# Fitting a nanobody to a MerR family regulator

A surface that mixes charged and oily groups poses a problem of chemical bookkeeping. Every carboxylate that a binder covers loses water and needs a new partner, while nonpolar side chains nearby call for a close fit. The site considered here, on a MerR family transcriptional regulator from Pseudomonadota, was such a surface, with aspartates and arginines lying alongside leucine, proline and phenylalanine.

Target sequence: MHIGEFAKRSGISERMLRYYESRGVLTPRRSDAGYRQYSEADLQQATLVRQLNEAGLKLDSVALLLPCLVDDAPHFDPCDRVRATLANELSALDQKLDALQQSRARLARLVDQVKNAV

Starting nanobody (VHH): DVQLVESGGGLVQAGGSLRLSCAASGFTFSTQPMYWGRQAPGKGREWVSGIGASSSVTAYASSVKGRFTISRDNAKNTLYLQMNNLKPEDTALYYCVKIESIYRGGGVRRGYYSYWGQGTQVTVSS

This is the structural model for those sequences.
């Protein structure tokens, strides 16, 4: 898909998608005419990049994660810190999900109580 | 066609210095993170250093940190590795490395693939 459609599906502006490419964290294929062509795998990549950037990693630092993702890769010391950062971010997200679920359950009970009131 | 051509290797005494170069072509070098890897005789490959598309972000293996400096010249499509205070254990074939993404139709991400150049030999004598 072209950059306009990809921006709509990802929720990431065209300007930011070009910036991701300039930092090497998203590398779409090029058509014979030179236009960017994005895939569904690029959508997953862009979402990951945004989440890591929101967790406090600069985009150039995210790009240096790529050796950590290579299948059968040799060890690279910086990957240990990245794994710890990702684990911490995942734990923080789980805590937010739990809080939201509790809030939803309280609201659902209140809705039921209101339905039974005169 | 991606091509990575390393040069600048040679024989040097312990404590000496070398500067490796990598000429890159077949892709937009200025937007890609780049890496150095090496393989010592009888050992597996290891990552040495990485640099983001901007030269301001770098990473190093603990064994070379403080001695090696990665840099790039985006105008010349060239990656560099300055190696100071060389040790016999730095003896290896040194490679310029680029990472590619492997994708399938249907949008499922498969993983990442590393593309290694031909290598340049560095030999450090005691």
């Amino acid at each position: 898909m072209h950059i306009g459609e990809f921006a709509k599906r990802s929720g990431i502006s065209e300007r930011m998608l070009r910036y991701y490419e300039s930092r090497g964290v998203l590398t779409p294929r090029r058509s014979d005419a030179g236009y960017r062509q994005y895939s569904e795998a690029d959508l997953q990549q862009a979402t990951l990049v945004r989440q890591l950037n929101e967790a406090g990693l600069k985009l150039d630092s995210v790009a240096l994660l790529l050796p950590c993702l290579v299948d059968d890769a040799p060890h690279f010391d910086p990957c240990d810190r990245v794994r710890a950062t990702l684990a911490n971010e995942l734990s923080a997200l789980d805590q937010k999900l739990d809080a939201l679920q509790q809030s939803r359950a309280r609201l659902a009970r209140l809705v039921d109580q209101v339905k039974n009131a005169v | 066609d991606v091509q990575l051509v390393e040069s600048g290797g040679g024989l040097v005494q312990a404590g000496g210095s070398l500067r490796l170069s990598c000429a890159a072509s077949g892709f937009t070098f200025s937007t890609q993170p780049m890496y150095w890897g090496r393989q010592a005789p009888g050992k597996g490959r290891e990552w040495v250093s990485g640099i983001g598309a901007s030269s301001s972000v770098t990473a190093y293996a603990s064994s070379v940190k403080g001695r090696f400096t990665i840099s790039r010249d985006n105008a010349k499509n060239t990656l560099y590795l300055q190696m100071n205070n060389l040790k016999p254990e730095d003896t290896a074939l040194y490679y310029c490395v680029k990472i590619e993404s492997i994708y399938r139709g249907g949008g499922v991400r498969r993983g990442y693939y590393s593309y290694w150049g031909q290598g340049t030999q560095v030999t450090v004598s005691s």

All structures and effects on binding were computed, and none was measured. Residues are numbered sequentially along each chain, with no antibody numbering scheme.

In the starting model, the nanobody's CDR1 lay against the target's Ser22, Gly24 and Ala63. CDR2 met Asp60 and Ser61, CDR3 reached Ala41, Gln45, Leu66, Pro67 and Val70, and framework Trp47 rested on Pro74 and Phe76. This design served as the first lead, and each step was compared with the current lead.

## Step 1: S101R

S101R replaced a CDR3 serine that had no steady contact with the target. The variant's affinity was estimated to be close to that of the starting design, which remained the lead. The pose shifted, and the arginine only grazed the target's Arg29, a residue of like charge. Among other changes, the binder's Ser56 gained a hydrogen bond to Asp60 while its Tyr112 lost one to Gln45, so gains and losses may have cancelled.

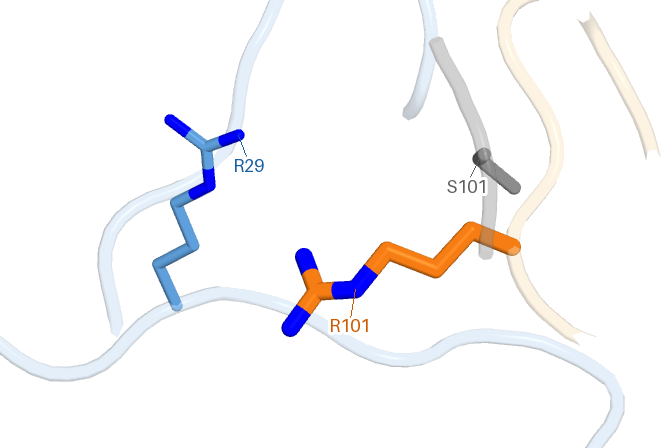
S101R near the target's Arg29, with the old side chain in gray, the new one in orange and target residues in blue. Each close-up shows one of several predicted models, with close polar atoms joined by dashes; a bond that most other predictions lack is treated as absent in the text.

## Step 2: T31H and V57S

T31H changed a CDR1 threonine that lay against the target's Ser22 and shared a backbone hydrogen bond with Gly24. V57S changed a CDR2 valine resting on Asp60 and Ser61. Together they were predicted to improve binding, and the double mutant became the current lead.

His31 kept the threonine's contacts. Ser57 stayed in place and added hydrogen bonds to the side chain and backbone of Ser61, and neighboring Ser56 bonded to Asp60. A hydroxyl plausibly suited this polar patch better than a branched hydrocarbon, but this step alone could not divide the credit.

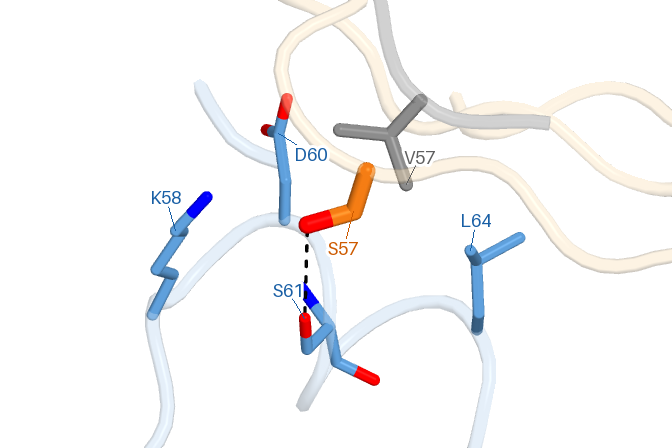
V57S among the target's Lys58, Asp60, Ser61 and Leu64.

## Step 3: S55V

S55V altered a CDR2 serine whose backbone was hydrogen-bonded to the target's Asp60. The variant was predicted to be about as able to bind as the current lead and was not kept. Val55 made no steady contact, but new hydrogen bonds appeared elsewhere, including one from the binder's Tyr112 backbone to Asp71. These may have offset the loss.

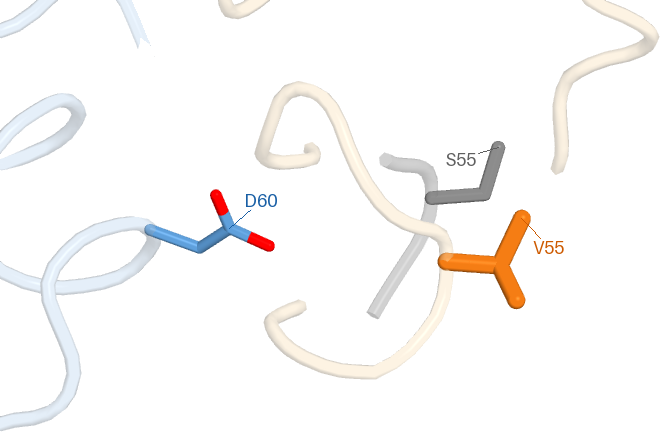
S55V beside the target's Asp60.

## Step 4: H31N

H31N put a small amide in place of the ring that touched the target's Ser22, at the position whose backbone paired with Gly24. Weaker binding was computed, and His31 stayed. Asn31 retained both contacts and even added a hydrogen bond to the backbone of Glu21. However, the binder's Ala53 lost touch with Arg23, and its Arg110 lost a salt bridge to Asp42. The histidine may have helped to seat other loops.

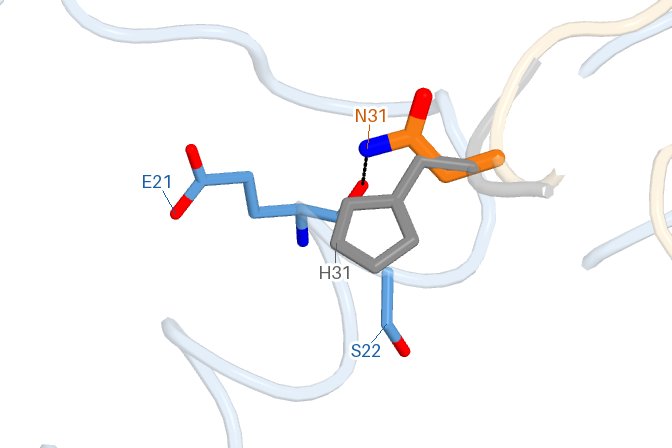
H31N with the target's Glu21 and Ser22.

## Step 5: H31N and R110L

The same H31N mutation was paired with R110L in CDR3. Arg110 had lain against the target's Ala41 and Gln45, with a hydrogen bond to Gln45 and a salt bridge to Asp42. The predicted effect on binding was unfavorable, and neither mutation was kept. Asn31 behaved as before, and the contact between Ala53 and the target's Arg23 again disappeared. Leu110 found no steady partner. Since H31N was already unfavorable alone, the leucine's own cost remained uncertain.

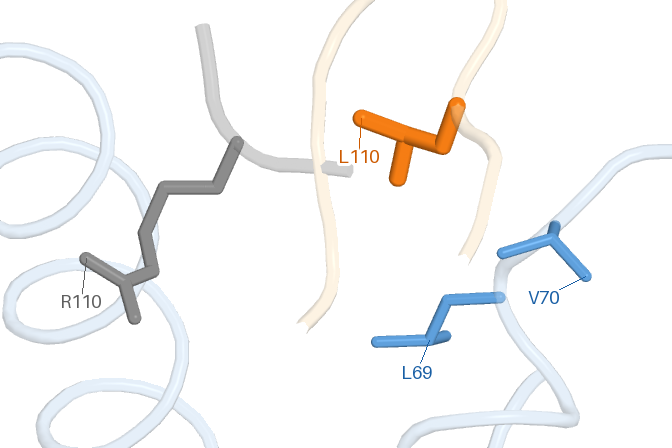
R110L with the target's Leu69 and Val70, the old binder laid onto the new pose.

## Step 6: Y112H

Y112H shrank a CDR3 aromatic residue that covered the target's Leu66, Pro67 and Val70. The mutation was predicted to leave binding about unchanged, and the tyrosine was retained. His112 had no steady contact, and the pose shifted. The binder's Ile102 took over contact with Leu66, and its Gln32 and Trp47 formed hydrogen bonds to Thr27 and His75. This rearrangement probably compensated for the missing tyrosine.

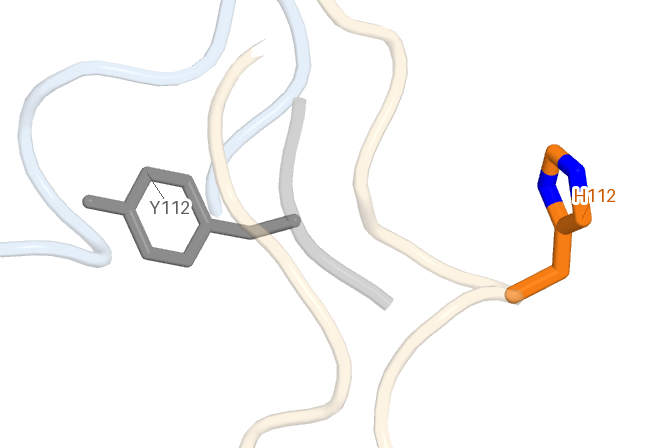
Y112H, with the old binder laid onto the new pose and no target residue close enough to be drawn.

## Step 7: T58V and S114L

T58V changed a CDR2 threonine that only brushed the target's Leu64, and S114L changed a CDR3 serine with no steady contact. The variant's estimated affinity was near that of the current lead, which stood. Val58 remained marginal, while Leu114 settled against Pro74 and Phe76. Leucine was a reasonable chemical match for those rings, yet the added contact brought the pair no net predicted benefit.

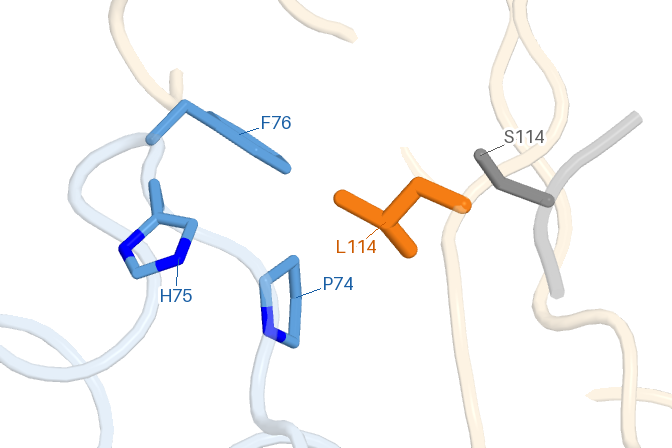
S114L with the target's Pro74, His75 and Phe76.

## Step 8: A53K

A53K lengthened a CDR2 alanine that lay against the target's Arg23. It was predicted to weaken binding severely and was discarded. No reliable pose emerged, so the new contacts could not be read. A long side chain may not have fitted where a methyl group had sat, and a positive charge beside Arg23 could have added to the difficulty.

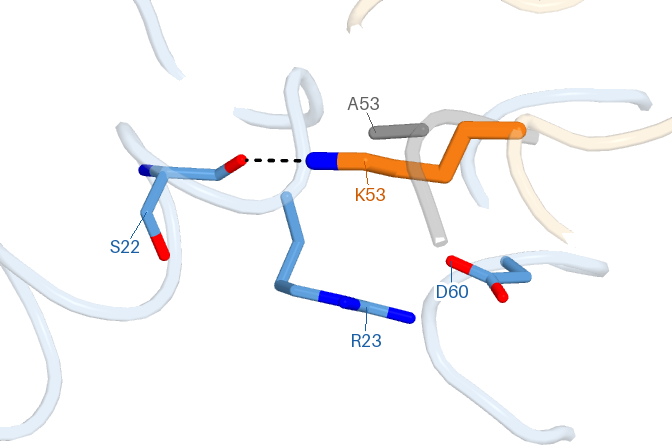
A53K near the target's Ser22, Arg23 and Asp60.

## Step 9: S57N

S57N replaced the CDR2 serine that touched the target's Asp60 and hydrogen-bonded to Ser61. The variant was predicted to be less able to bind, so Ser57 stayed. Asparagine bonded to the backbone of Asp60 and reached Leu64, but gave up the bonds to Ser61. Polarity alone was evidently insufficient, and the short reach of the serine hydroxyl probably mattered.

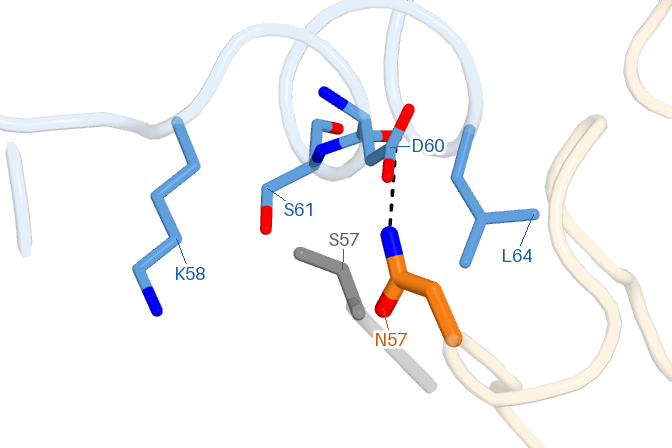
S57N among the target's Lys58, Asp60, Ser61 and Leu64.

## Step 10: S54L

S54L altered a CDR2 serine that touched the target's Arg23 and bonded to Asp60 through both backbone and side chain. The computed binding was essentially unaltered, and the current lead stood. Leu54 lost the side-chain bond but preserved the backbone bond and the contact with Arg23, while the binder's Trp47 and Ala59 gained contact with Ala84. The hydroxyl thus appeared dispensable as long as the backbone held its place.

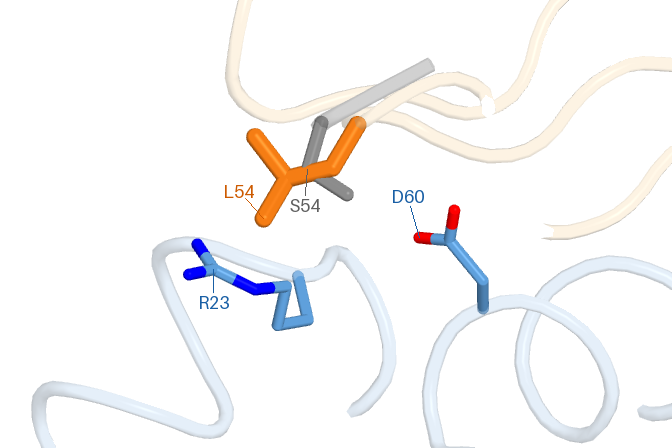
S54L with the target's Arg23 and Asp60.

## Step 11: V108G

V108G removed a CDR3 side chain that made only glancing contact with the target's Gln44. The predicted effect was favorable, and this variant became the current lead. Gly108 had no steady contact, so the contacts did not explain the gain. Glycine permits backbone angles that valine disfavors and may have let the loop settle more comfortably.

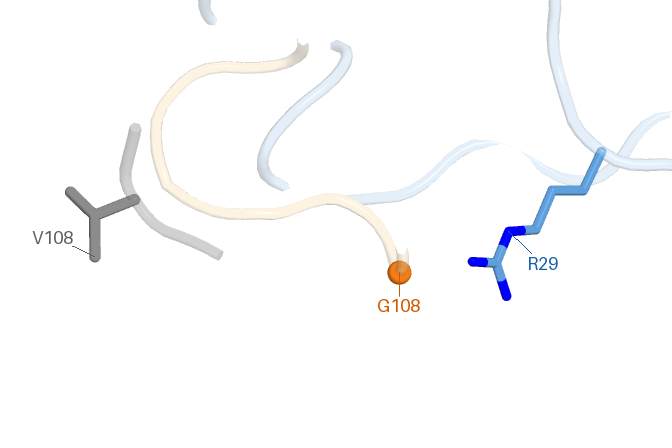
V108G with the target's Arg29, the old binder laid onto the new pose.

## Step 12: S54E

S54E introduced a carboxylate at the serine that touched the target's Arg23 and bonded to Asp60. It was predicted to weaken binding and was not adopted. Glu54 formed a salt bridge with Arg23, but the pose shifted, and binder positions 53, 54 and 55 all lost their backbone bonds to Asp60. Repulsion between the two carboxylates probably displaced the loop, costing more than the salt bridge returned.

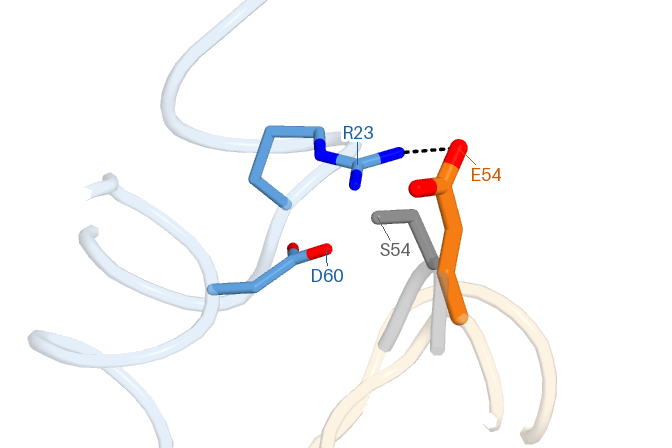
S54E with the target's Arg23 and Asp60.

## Step 13: H31T

H31T restored the original threonine in place of the histidine that met the target's Ser22 and Gly24. The estimated affinity was far lower than that of the current lead, so histidine remained. The local contacts survived, but the binder's Ala53 and Ser54 lost contact with Arg23, and Ala53 lost its backbone bond to Asp60.

This reversal isolated His31 as important in the current lead. Both threonine and asparagine had separated Ala53 from Arg23, which suggested that the ring supported CDR2 indirectly.

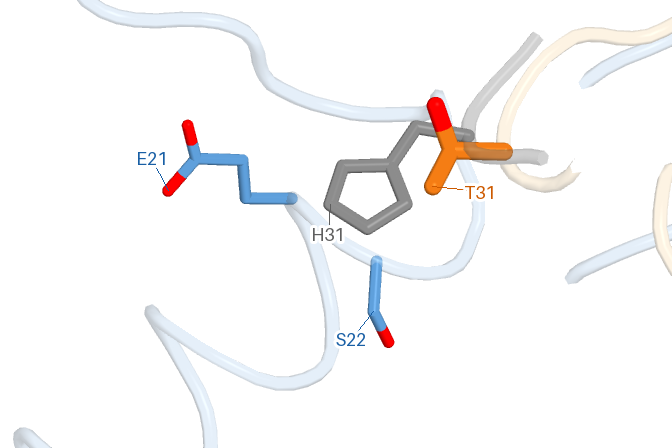
H31T with the target's Glu21 and Ser22.

## Step 14: S101R and R110Y

S101R and R110Y were combined in CDR3. In the current lead, Ser101 only skimmed the target's Gln45, and Arg110 had no steady contact. The pair was predicted to have little effect on binding and was not kept.

Arg101 formed a salt bridge with Asp42 and hydrogen bonds to Gln45 and the backbone of Thr27. Tyr110 bonded to Ser39 and Asp42 and lay against Ala41 and Gln45. These polar contacts may only have repaid the cost of displacing water and ordering the loop.

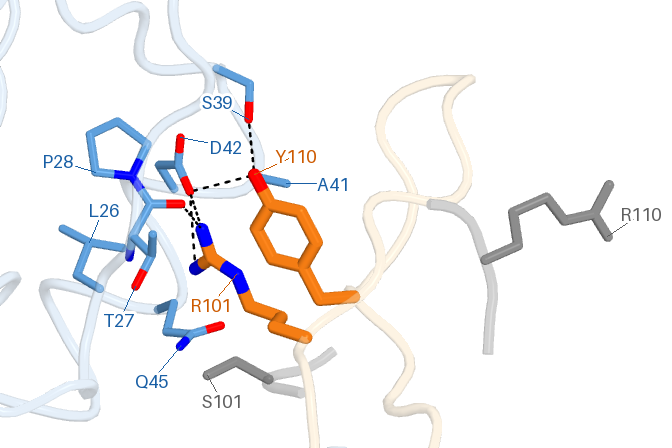
S101R and R110Y with target residues including Thr27, Ser39, Ala41, Asp42 and Gln45, the old binder laid onto the new pose.

## Step 15: S54W

S54W placed an indole ring at the serine that contacted the target's Arg23 and Asp60. The variant was predicted to be much less able to bind and was dropped. It yielded no trustworthy pose. Since leucine had been tolerated, the likely obstacle was the size and rigidity of tryptophan.

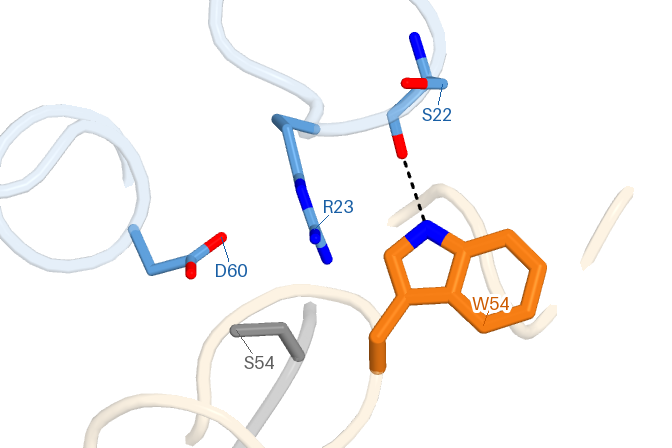
S54W near the target's Ser22, Arg23 and Asp60.

## Step 16: A53E

A53E replaced the alanine whose methyl group met the target's Arg23 and whose backbone bonded to Asp60. Much weaker binding was computed, and Ala53 stayed. The complex could not be modelled with confidence. Lysine and glutamate had now fared alike despite opposite charges, which pointed to a lack of room, although either charge would also have faced a like charge on the target.

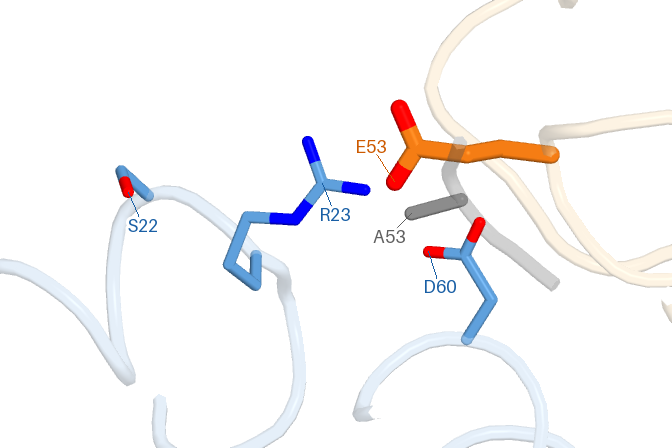
A53E near the target's Ser22, Arg23 and Asp60.

## Step 17: I99D

I99D put a carboxylate in place of a CDR3 isoleucine that rested on the target's Pro67 and Phe76. The predicted effect on binding was favorable, and the variant became the current lead. Asp99 scarcely touched either residue. The binder's Trp47 gained contact with Asp77, while Ser56 lost a backbone bond to Lys58. These contacts did not explain why giving up nonpolar packing should help, though a change in loop shape was possible.

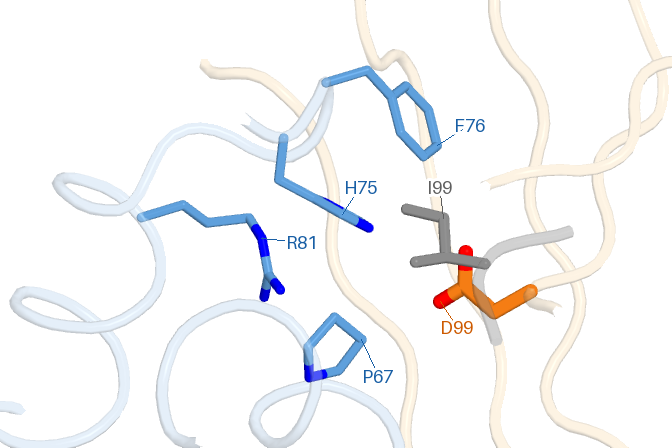
I99D with the target's Pro67, His75, Phe76 and Arg81.

## What the target favored

The best design carried T31H, V57S, I99D and V108G. Its predicted binding was far better than that of the starting nanobody, and its interface was modelled with moderate confidence.

Final sequence: DVQLVESGGGLVQAGGSLRLSCAASGFTFSHQPMYWGRQAPGKGREWVSGIGASSSSTAYASSVKGRFTISRDNAKNTLYLQMNNLKPEDTALYYCVKDESIYRGGGGRRGYYSYWGQGTQVTVSS

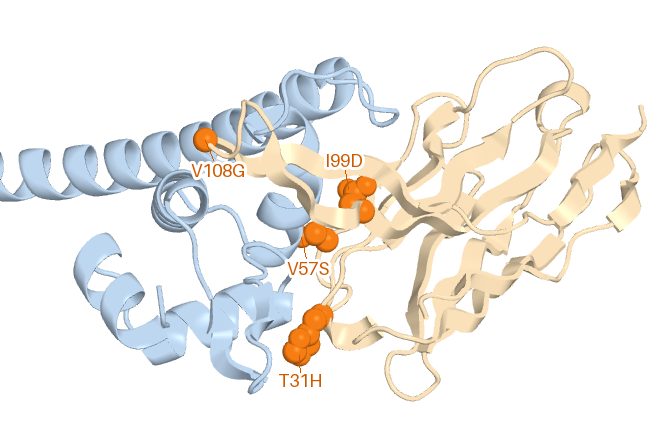
The whole final complex, with the target in pale blue, the binder in pale orange and the side chains that differ from the start as orange spheres.

The predictions favored a compact CDR2 wrapped around the target's Asp60. In the final model, binder residues 53 to 56 all bonded to it through their backbones. Position 53 favored alanine against Arg23, position 54 accepted serine or leucine, and position 57 suited a serine that could bond to Ser61. In CDR1, histidine was clearly preferred to threonine or asparagine at position 31.

Around this core, the binder's Tyr35, Trp47, Val97 and Trp116 gathered on Phe76, and Tyr112 covered Leu66, Pro67 and Val70. Its Arg104, Arg109 and Arg110 paired with Asp71, Asp72 and Asp42, respectively. Most of these positions were never varied, and replacements at 110 and 112 could be absorbed, so their necessity was not established. Gly108 and Asp99 were favored despite little or no direct contact.

The predictions argued against long, charged side chains at binder position 53, glutamate or tryptophan at 54, and asparagine at 57. Extra contacts from CDR3 brought no clear reward. Above all, they favored keeping CDR2 seated against the target's Arg23 and Asp60, with small side chains and a backbone free to make hydrogen bonds.